# Nanobody variants against ribosome-binding factor A

The nanobody covers a patch of ribosome-binding factor A, from an Elusimicrobiota bacterium, where a strand runs beside a helix and the loop that joins them. This surface offers hydrophobic side chains for packing, along with polar side chains and exposed backbone for hydrogen bonding. All structures and effects on binding described here are inferred by computation, and none has been measured.

Target sequence: MISRRLERVNELLLREIANFVLENQPPDTGLLTFTSVKTTDDLMSARVFYSVLGSDAEKTRAAEALNGMKYDLTRSMRRLESLRRIPVLEFVWDETPERAARINELIQRIHTEEPPPPAPRRRKRPEGQ

Starting nanobody sequence: QVQLVESGGGLVQAGGSLRLSCAASGITSSINIVGWYRQAPGKERELVAGIYIRSGRTYYADSVKGRFTISRDNAKNTVYLQMNSLKPEDTAVYYCAAQVLGGGLYAYWGQGTQVTVSS

The predicted pose of the binder on its target:
């Protein structure tokens, strides 16, 4: 269960990281987006989840660019008076945008399809009720 | 809190052109990227083109480079996909999707518009 303080820290970091990367992103790195930040309870480290819309080469260059920006990004965030300490950042690929698209497609199919028939051919297991 | 509505689909002969529109409403200031995806029958949904709303930077899948152009009109909160030199393999339902910064598991999706390219 995440505290309200951690939620605010995650939101602040997400906004600051996204703004910095938008202004400093090198060419040929695709379309970078950040999906979430998860900071540890002790505020010592944070996982920054991202996704890239682009070719495989652009995805590779984007990962390299993000890691190359860590020092300058951390320096930029030291100006935030609401954080006494900047967590160590780890950029983590997030497949969630692609998975979310697949999940939404399945939900739409369920709403437009008839209920599935009963599955009489599946092996039945004793149900402890 | 973002709603997307696609329009502009239809039936067109191979070699023809169509322009799709994706109109956004609701809290549109939170939108970071708009993408066009397509899904042909029996296939998985695939990204076709994308655009950063603030900078206008674009992406295109290799299969559509040089034929499709994504653009935006921020005053109208609308993103366009100009599709030229259409081929039968472009036949699909086309969806626009919006990615918001920190949106968790959701991208916002339109309901889709059918594009059919006859040979």
């Amino acid at each position: 269960m995440i505290s309200r303080r951690l939620e605010r820290v995650n939101e602040l970091l997400l906004r600051e990281i996204a703004n910095f990367v938008l202004e400093n992103q090198p060419p040929d790195t695709g379309l970078l987006t950040f999906t979430s930040v998860k900071t540890t309870d002790d505020l010592m480290s944070a996982r920054v989840f991202y996704s890239v819309l682009g070719s495989d080469a652009e995805k590779t260059r984007a990962a390299e660019a993000l890691n190359g920006m860590k020092y300058d990004l951390t320096r930029s965030m030291r100006r935030l008076e609401s954080l006494r300490r900047i967590p160590v950042l780890e950029f983590v690929w997030d497949e969630t945008p692609e998975r979310a698209a697949r999940i939404n497609e399945l939900i739409q199919r369920i709403h437009t399809e008839e209920p599935p028939p009963p599955a009489p051919r599946r092996r039945k297991r004793p149900e402890g009720q | 809190q973002v709603q997307l509505v696609e329009s502009g689909g239809g039936l067109v002969q191979a070699g023809g052109s169509l322009r799709l529109s994706c109109a956004a409403s609701g809290i549109t200031s939170s939108i970071n990227i708009v993408g066009w995806y397509r899904q042909a029958p029996g296939k998985e949904r695939e990204l076709v083109a994308g655009i950063y709303i603030r900078s206008g930077r674009t992406y295109y899948a290799d299969s559509v480079k040089g034929r499709f152009t994504i653009s935006r009109d921020n005053a109208k909160n609308t993103v366009y996909l100009q599709m030229n030199s259409l081929k039968p393999e472009d036949t699909a339902v086309y969806y626009c999707a919006a990615q918001v910064l920190g949106g968790g598991l959701y991208a916002y999706w339109g309901q889709g518009t059918q594009v059919t390219v006859s040979s």

Residues are numbered sequentially along each chain, without an antibody numbering scheme. Every replacement is made in the nanobody, and each variant is compared with the template, the best design up to that point.

In the starting complex, CDR1 meets the target strand, with binder I33 against target L31 and binder N32 hydrogen-bonded to target T33. CDR2 covers target L22, Q25, P26, L31 and L32, while CDR3 reaches target A18, F34 and T96.

## 1. L101->Y

Replacing L101 in CDR3 with tyrosine is predicted to impair binding. The leucine packs against target A18 on the helix and F34 on the strand, whereas the variant cannot be placed on the target with confidence. A longer, rigid ring with a polar tip may fit this hydrophobic spot poorly.

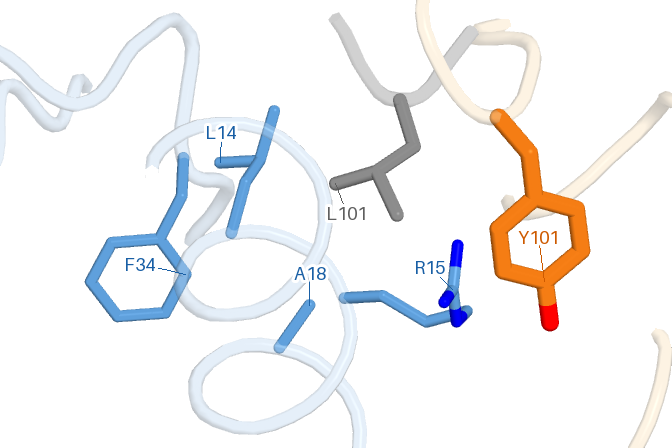
L101->Y is shown with target L14, R15, A18 and F34, with the old side chain in gray, the new one in orange and target residues in blue. Throughout, dashed lines are the polar contacts of just the one model drawn; the text follows the consensus of the predictions, so the two can differ.

## 2. I51->L

I51->L in CDR2 leaves predicted binding about the same. Neither isomer keeps a steady contact with the target, which may explain the tolerance. The nanobody shifts and its Y59 gains a hydrogen bond to target E58, without a net benefit. The template keeps isoleucine.

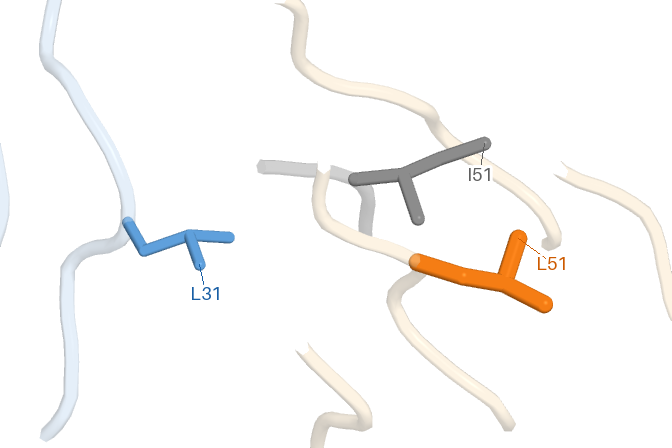
I51->L is shown with target L31.

## 3. R57->T

With R57->T in CDR2, the model finds binding about as likely as before. The arginine lies against target Q25 and hydrogen-bonds to the backbone of target P26, while the short threonine only grazes target L22. In the shifted pose, binder Q99 packs and hydrogen-bonds with target T33, and binder Y106 meets target L53. These gains may offset the loss at the loop, and the template is unchanged.

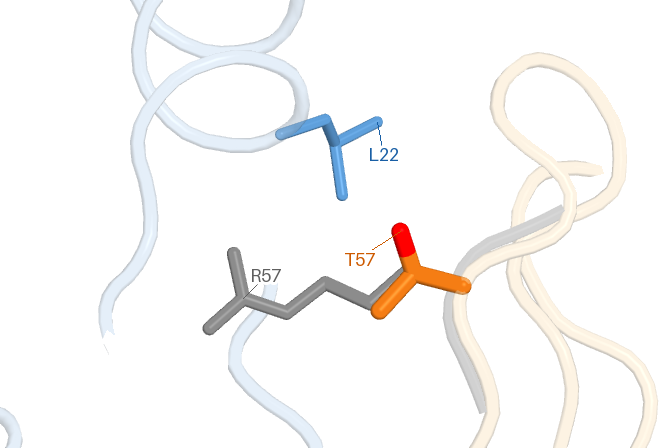
R57->T is shown with target L22, with the old binder superimposed on the new pose.

## 4. R57->F

Phenylalanine in place of R57 is predicted to weaken binding. The arginine's contacts with target Q25 and P26 give way to an uncertain pose. Since threonine is tolerated, losing the charge is unlikely to be the whole cause. A bulky ring probably sits badly against this largely polar loop.

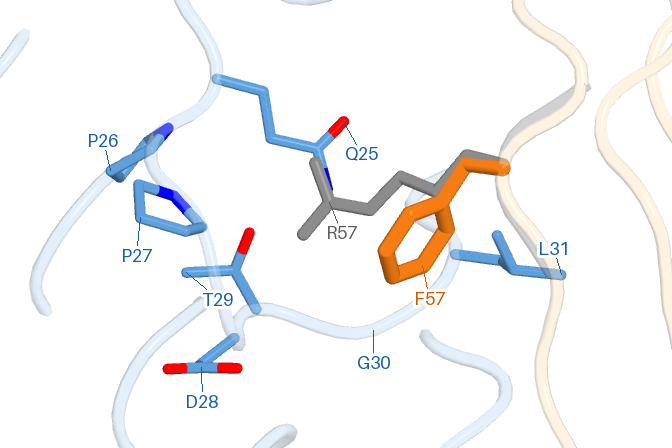
R57->F is shown with target Q25 through L31, with the variant superimposed on the template's pose.

## 5. L101->R

The L101->R variant is less likely to bind, by the model. No reliable binding geometry emerges once arginine replaces the leucine resting on target A18 and F34. These nonpolar side chains offer a charge little compensation for leaving water, and nearby target R15 may repel it.

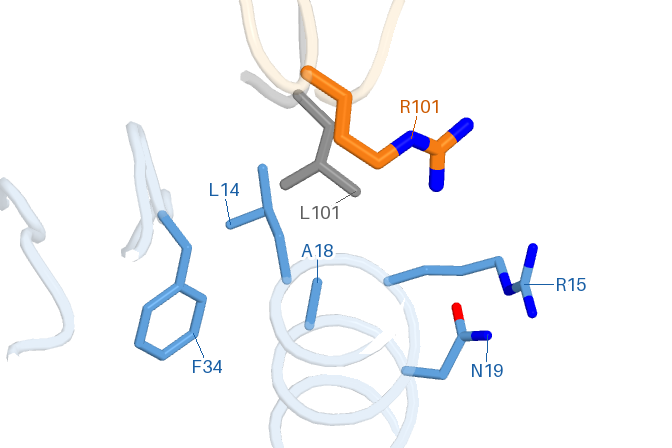
L101->R is shown with target L14, R15, A18, N19 and F34.

## 6. R54->I

R54->I in CDR2 has no appreciable effect on predicted binding. The arginine packs against target L22, but the isoleucine has no lasting partner. As the nanobody shifts, its framework residue R45 reaches target E105 and its Q99 settles against target T33. The original contact appears replaceable, though the template retains arginine.

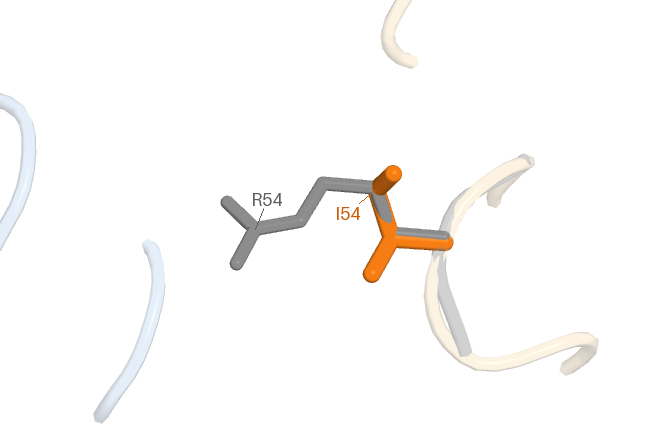
R54->I is shown with the old binder superimposed on the new pose and no target residue near enough to be drawn.

## 7. L101->W

Tryptophan at position 101 is predicted to impair binding. The leucine's packing on target A18 and F34 is lost to a pose the model cannot settle. Tryptophan is hydrophobic, so its size and shape are the likelier problem. Tyrosine and arginine are also larger than leucine, which suggests limited room here.

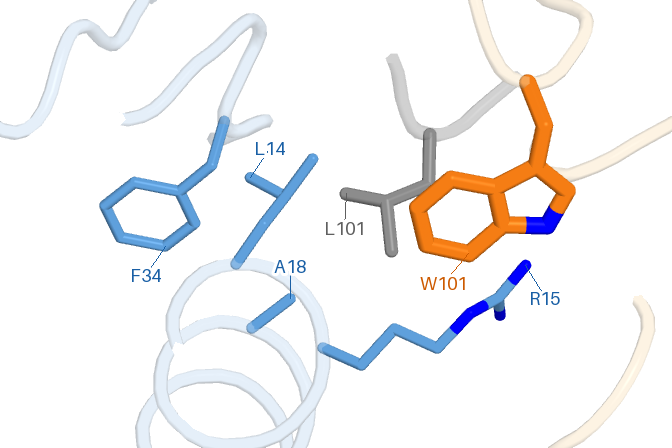
L101->W is shown with target L14, R15, A18 and F34.

## 8. Y59->R

Exchanging Y59 in CDR2 for arginine makes binding less likely, by the model. The tyrosine packs against target L31, and the variant has no dependable pose. A flexible, charged chain is probably a poor substitute for a flat ring on this leucine.

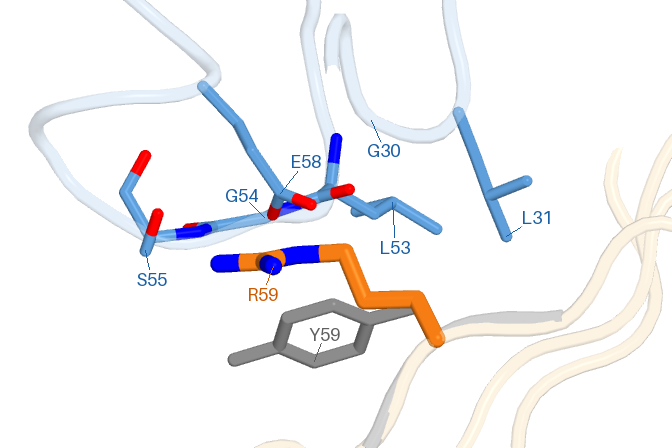
Y59->R is shown with target G30, L31, L53, G54, S55 and E58, with the variant superimposed on the template's pose.

## 9. Y106->M

Y106->M in CDR3 is predicted to improve binding greatly, and this variant becomes the template. The tyrosine has no steady target contact, and the methionine only brushes target L53. The pose shifts, bringing binder Q99 to pack and hydrogen-bond with target T33.

The same Q99 contacts appear with R57->T without a net gain, so the contacts alone do not explain an effect this large. A slimmer, flexible side chain may let CDR3 seat more easily.

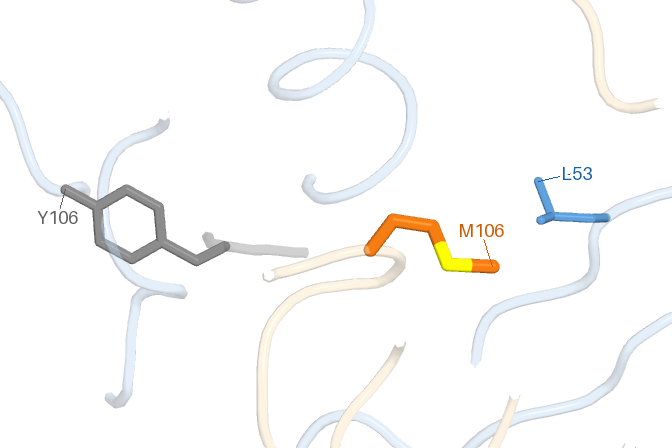
Y106->M is shown with target L53, with the old binder superimposed on the new pose.

## 10. Y59->K

Y59->K is predicted to weaken binding severely. In the current template, the tyrosine packs against target G30, L31, G54 and E58, whereas the lysine variant yields no trustworthy pose. Although target E58 could pair with a positive charge, the lysine and arginine results both suggest that charge cannot make up for the ring's broad surface.

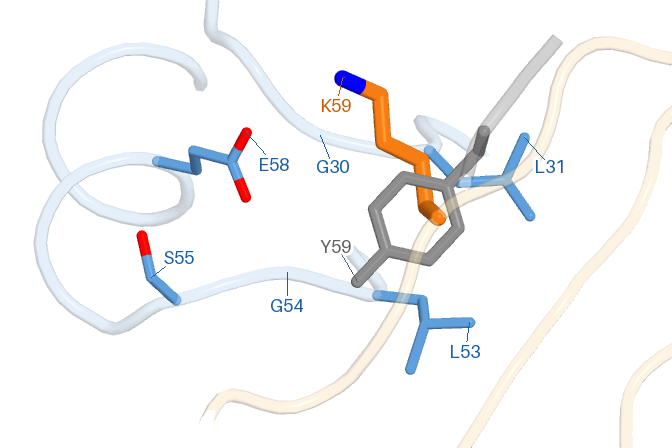
Y59->K is shown with target G30, L31, L53, G54, S55 and E58.

## 11. G104->S

Serine in place of G104 in CDR3 is predicted to strengthen binding, and it joins M106 in the template. Neither residue touches the target consistently. With the accompanying shift, binder I33 gains packing on target T33, and binder G103 forms a backbone-to-backbone hydrogen bond with target T35. The effect is probably indirect: serine allows fewer backbone conformations than glycine and may steady the loop.

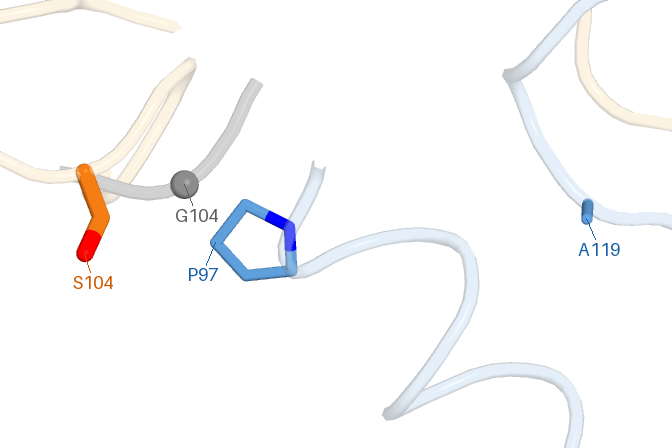
G104->S is shown with target P97 and A119.

## 12. Y59->F

The Y59->F variant is far less likely to bind, by the model. The tyrosine packs on target G30, L31 and G54 and hydrogen-bonds to target E58. Phenylalanine, lacking the hydroxyl, keeps only the packing on G30 and L31. The pose also moves, and binder G103 loses its bond to target T35. A ring alone appears insufficient without a donor for target E58.

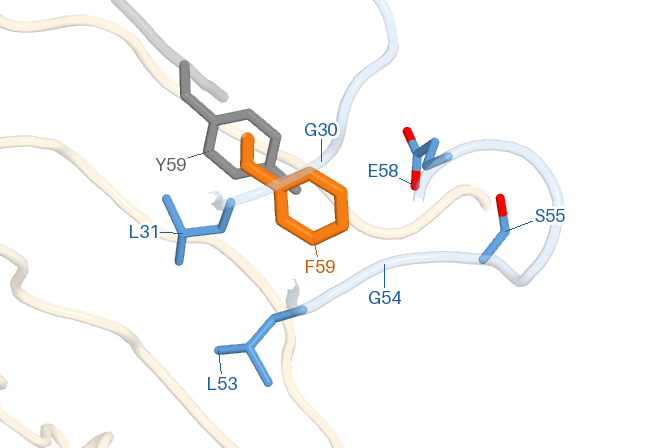
Y59->F is shown with target G30, L31, L53, G54, S55 and E58.

## 13. I33->A

Shortening I33 in CDR1 to alanine is predicted to impair binding greatly. The isoleucine packs across target L31 and T33, and without it the model finds no convincing placement. A lone methyl group probably leaves a gap over the strand.

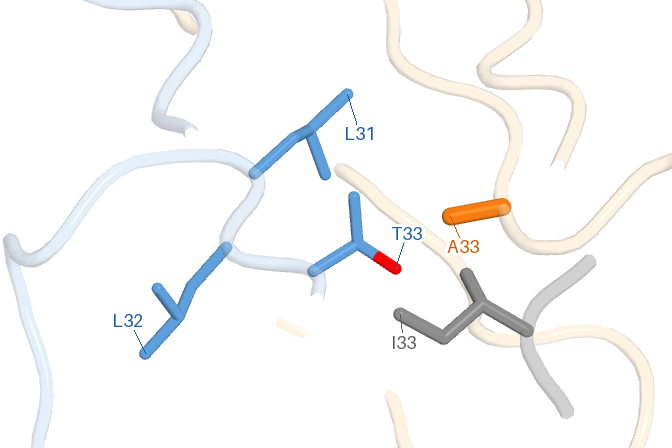
I33->A is shown with target L31, L32 and T33.

## 14. I33->V

I33->V is predicted to weaken binding. Valine still packs on target L31 and T33, but the nanobody shifts. Binder N32 and Q99 lose their hydrogen bonds to target T33, and binder G103 loses its bond to target T35, while binder L105 gains packing on target T33. Isoleucine's extra carbon may set the spacing that these polar contacts need.

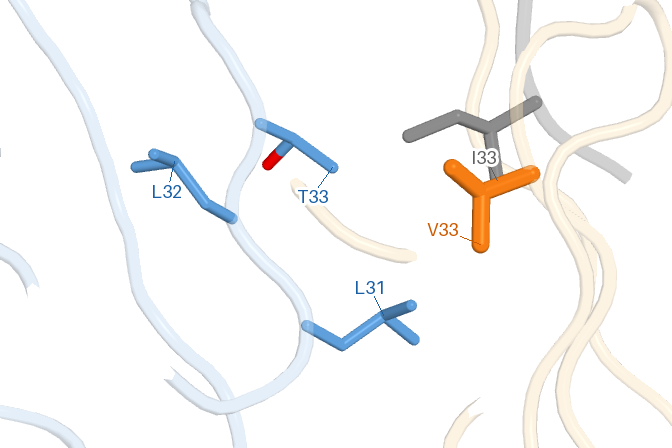
I33->V is shown with target L31, L32 and T33.

## 15. G102->S

With G102->S in CDR3, binding is much less likely, by the model. The glycine forms a backbone-to-backbone hydrogen bond with target F34, and the serine variant lacks a well-defined pose. Such a close approach may leave no room for a side chain, or may require backbone angles that favor glycine.

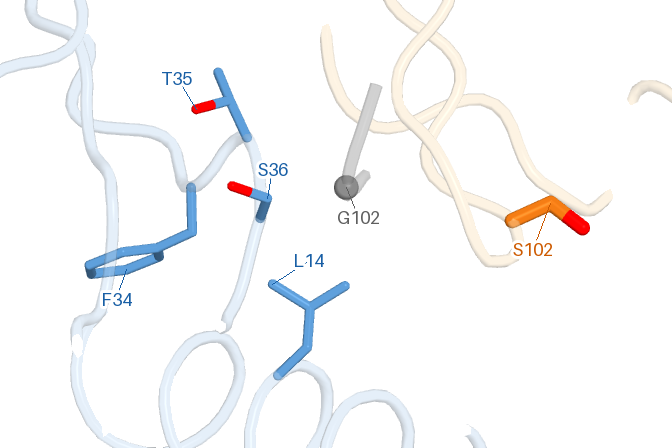
G102->S is shown with target L14, F34, T35 and S36, with the variant superimposed on the template's pose.

## 16. L101->Y

L101->Y, now in the template carrying S104 and M106, is predicted to impair binding severely. The leucine packs against target L14, A18 and F34, whereas tyrosine only skims target L14 and R15. In the shifted pose, binder G102 and G103 lose their backbone bonds to target F34 and T35, and binder I33 loses contact with target T33. The ring seems not to fit, displacing CDR3 from the strand.

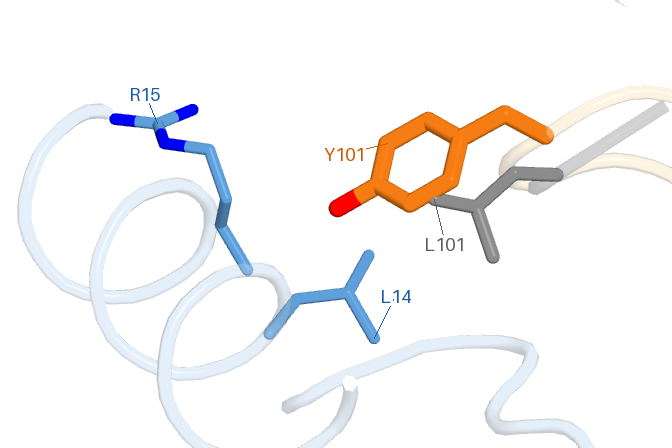
L101->Y is shown with target L14 and R15, with the old binder superimposed on the new pose.

## 17. Y59->W

Y59->W is predicted to improve binding and is carried into the template. Tryptophan preserves the tyrosine's packing on target G30, L31 and G54 and its hydrogen bond to target E58, and it adds packing against E58. The indole offers both a broad face and an NH donor, a combination that phenylalanine, lysine and arginine lack. The bond between binder G103 and target T35 disappears, so it seems dispensable.

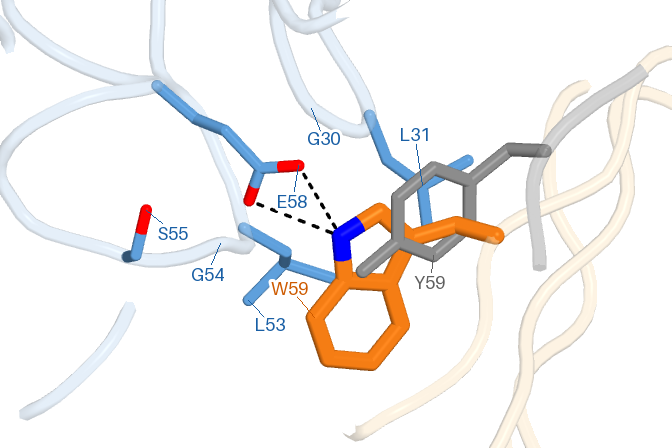
Y59->W is shown with target G30, L31, L53, G54, S55 and E58.

## 18. G102->Q

Glutamine at position 102 is predicted to weaken binding greatly. The glycine's backbone bond to target F34 is replaced by glancing contact with target F34 and T35. Binder N32 loses its hydrogen bond to target T33, and binder I33 and Y52 lose packing on target T33 and L32, respectively. As with serine, a side chain here probably obstructs the approach to the strand.

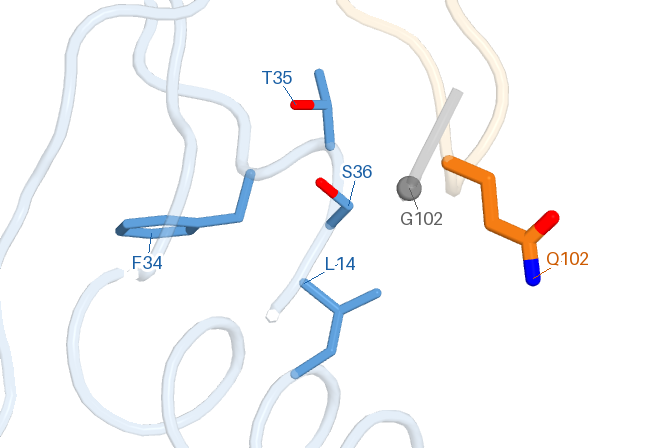
G102->Q is shown with target L14, F34, T35 and S36.

## The resulting design and what the target favors

The best design combines Y106->M, G104->S and Y59->W. It is far more likely to bind than the starting nanobody, by the model, and its interface is predicted with confidence.

Final nanobody sequence: QVQLVESGGGLVQAGGSLRLSCAASGITSSINIVGWYRQAPGKERELVAGIYIRSGRTWYADSVKGRFTISRDNAKNTVYLQMNSLKPEDTAVYYCAAQVLGGSLMAYWGQGTQVTVSS

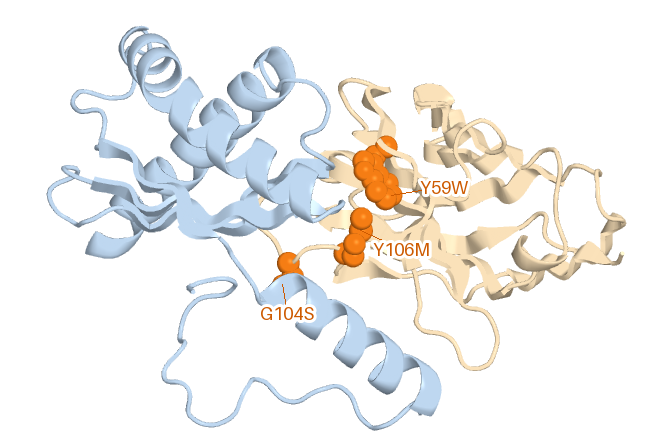
The whole final complex is shown with the target in pale blue, the binder in pale orange and side chains that differ from the start as orange spheres.

The predictions favor a close fit along the target strand from L31 to F34. Binder position 33 is best served by isoleucine over target L31 and T33, with binder N32 and Q99 hydrogen-bonding to T33. Position 102 favors glycine, whose backbone pairs with target F34, and position 101 favors leucine against target L14 and A18. Position 59 favors an aromatic ring with a hydrogen-bond donor, preferably tryptophan, spanning target G30, L31, G54 and E58.

Around this core, serine at binder position 104 appears to help indirectly, and methionine at 106 rests against target L53. Binder Y52 contacts target L22, Q25, L31 and L32, but its importance is untested. Positions 51, 54 and 57 tolerate leucine, isoleucine and threonine, respectively, in the starting design.

The predictions argue against smaller side chains at binder position 33, larger ones at 101, any side chain at 102, phenylalanine at 57, and a positive charge or a ring without a donor at 59.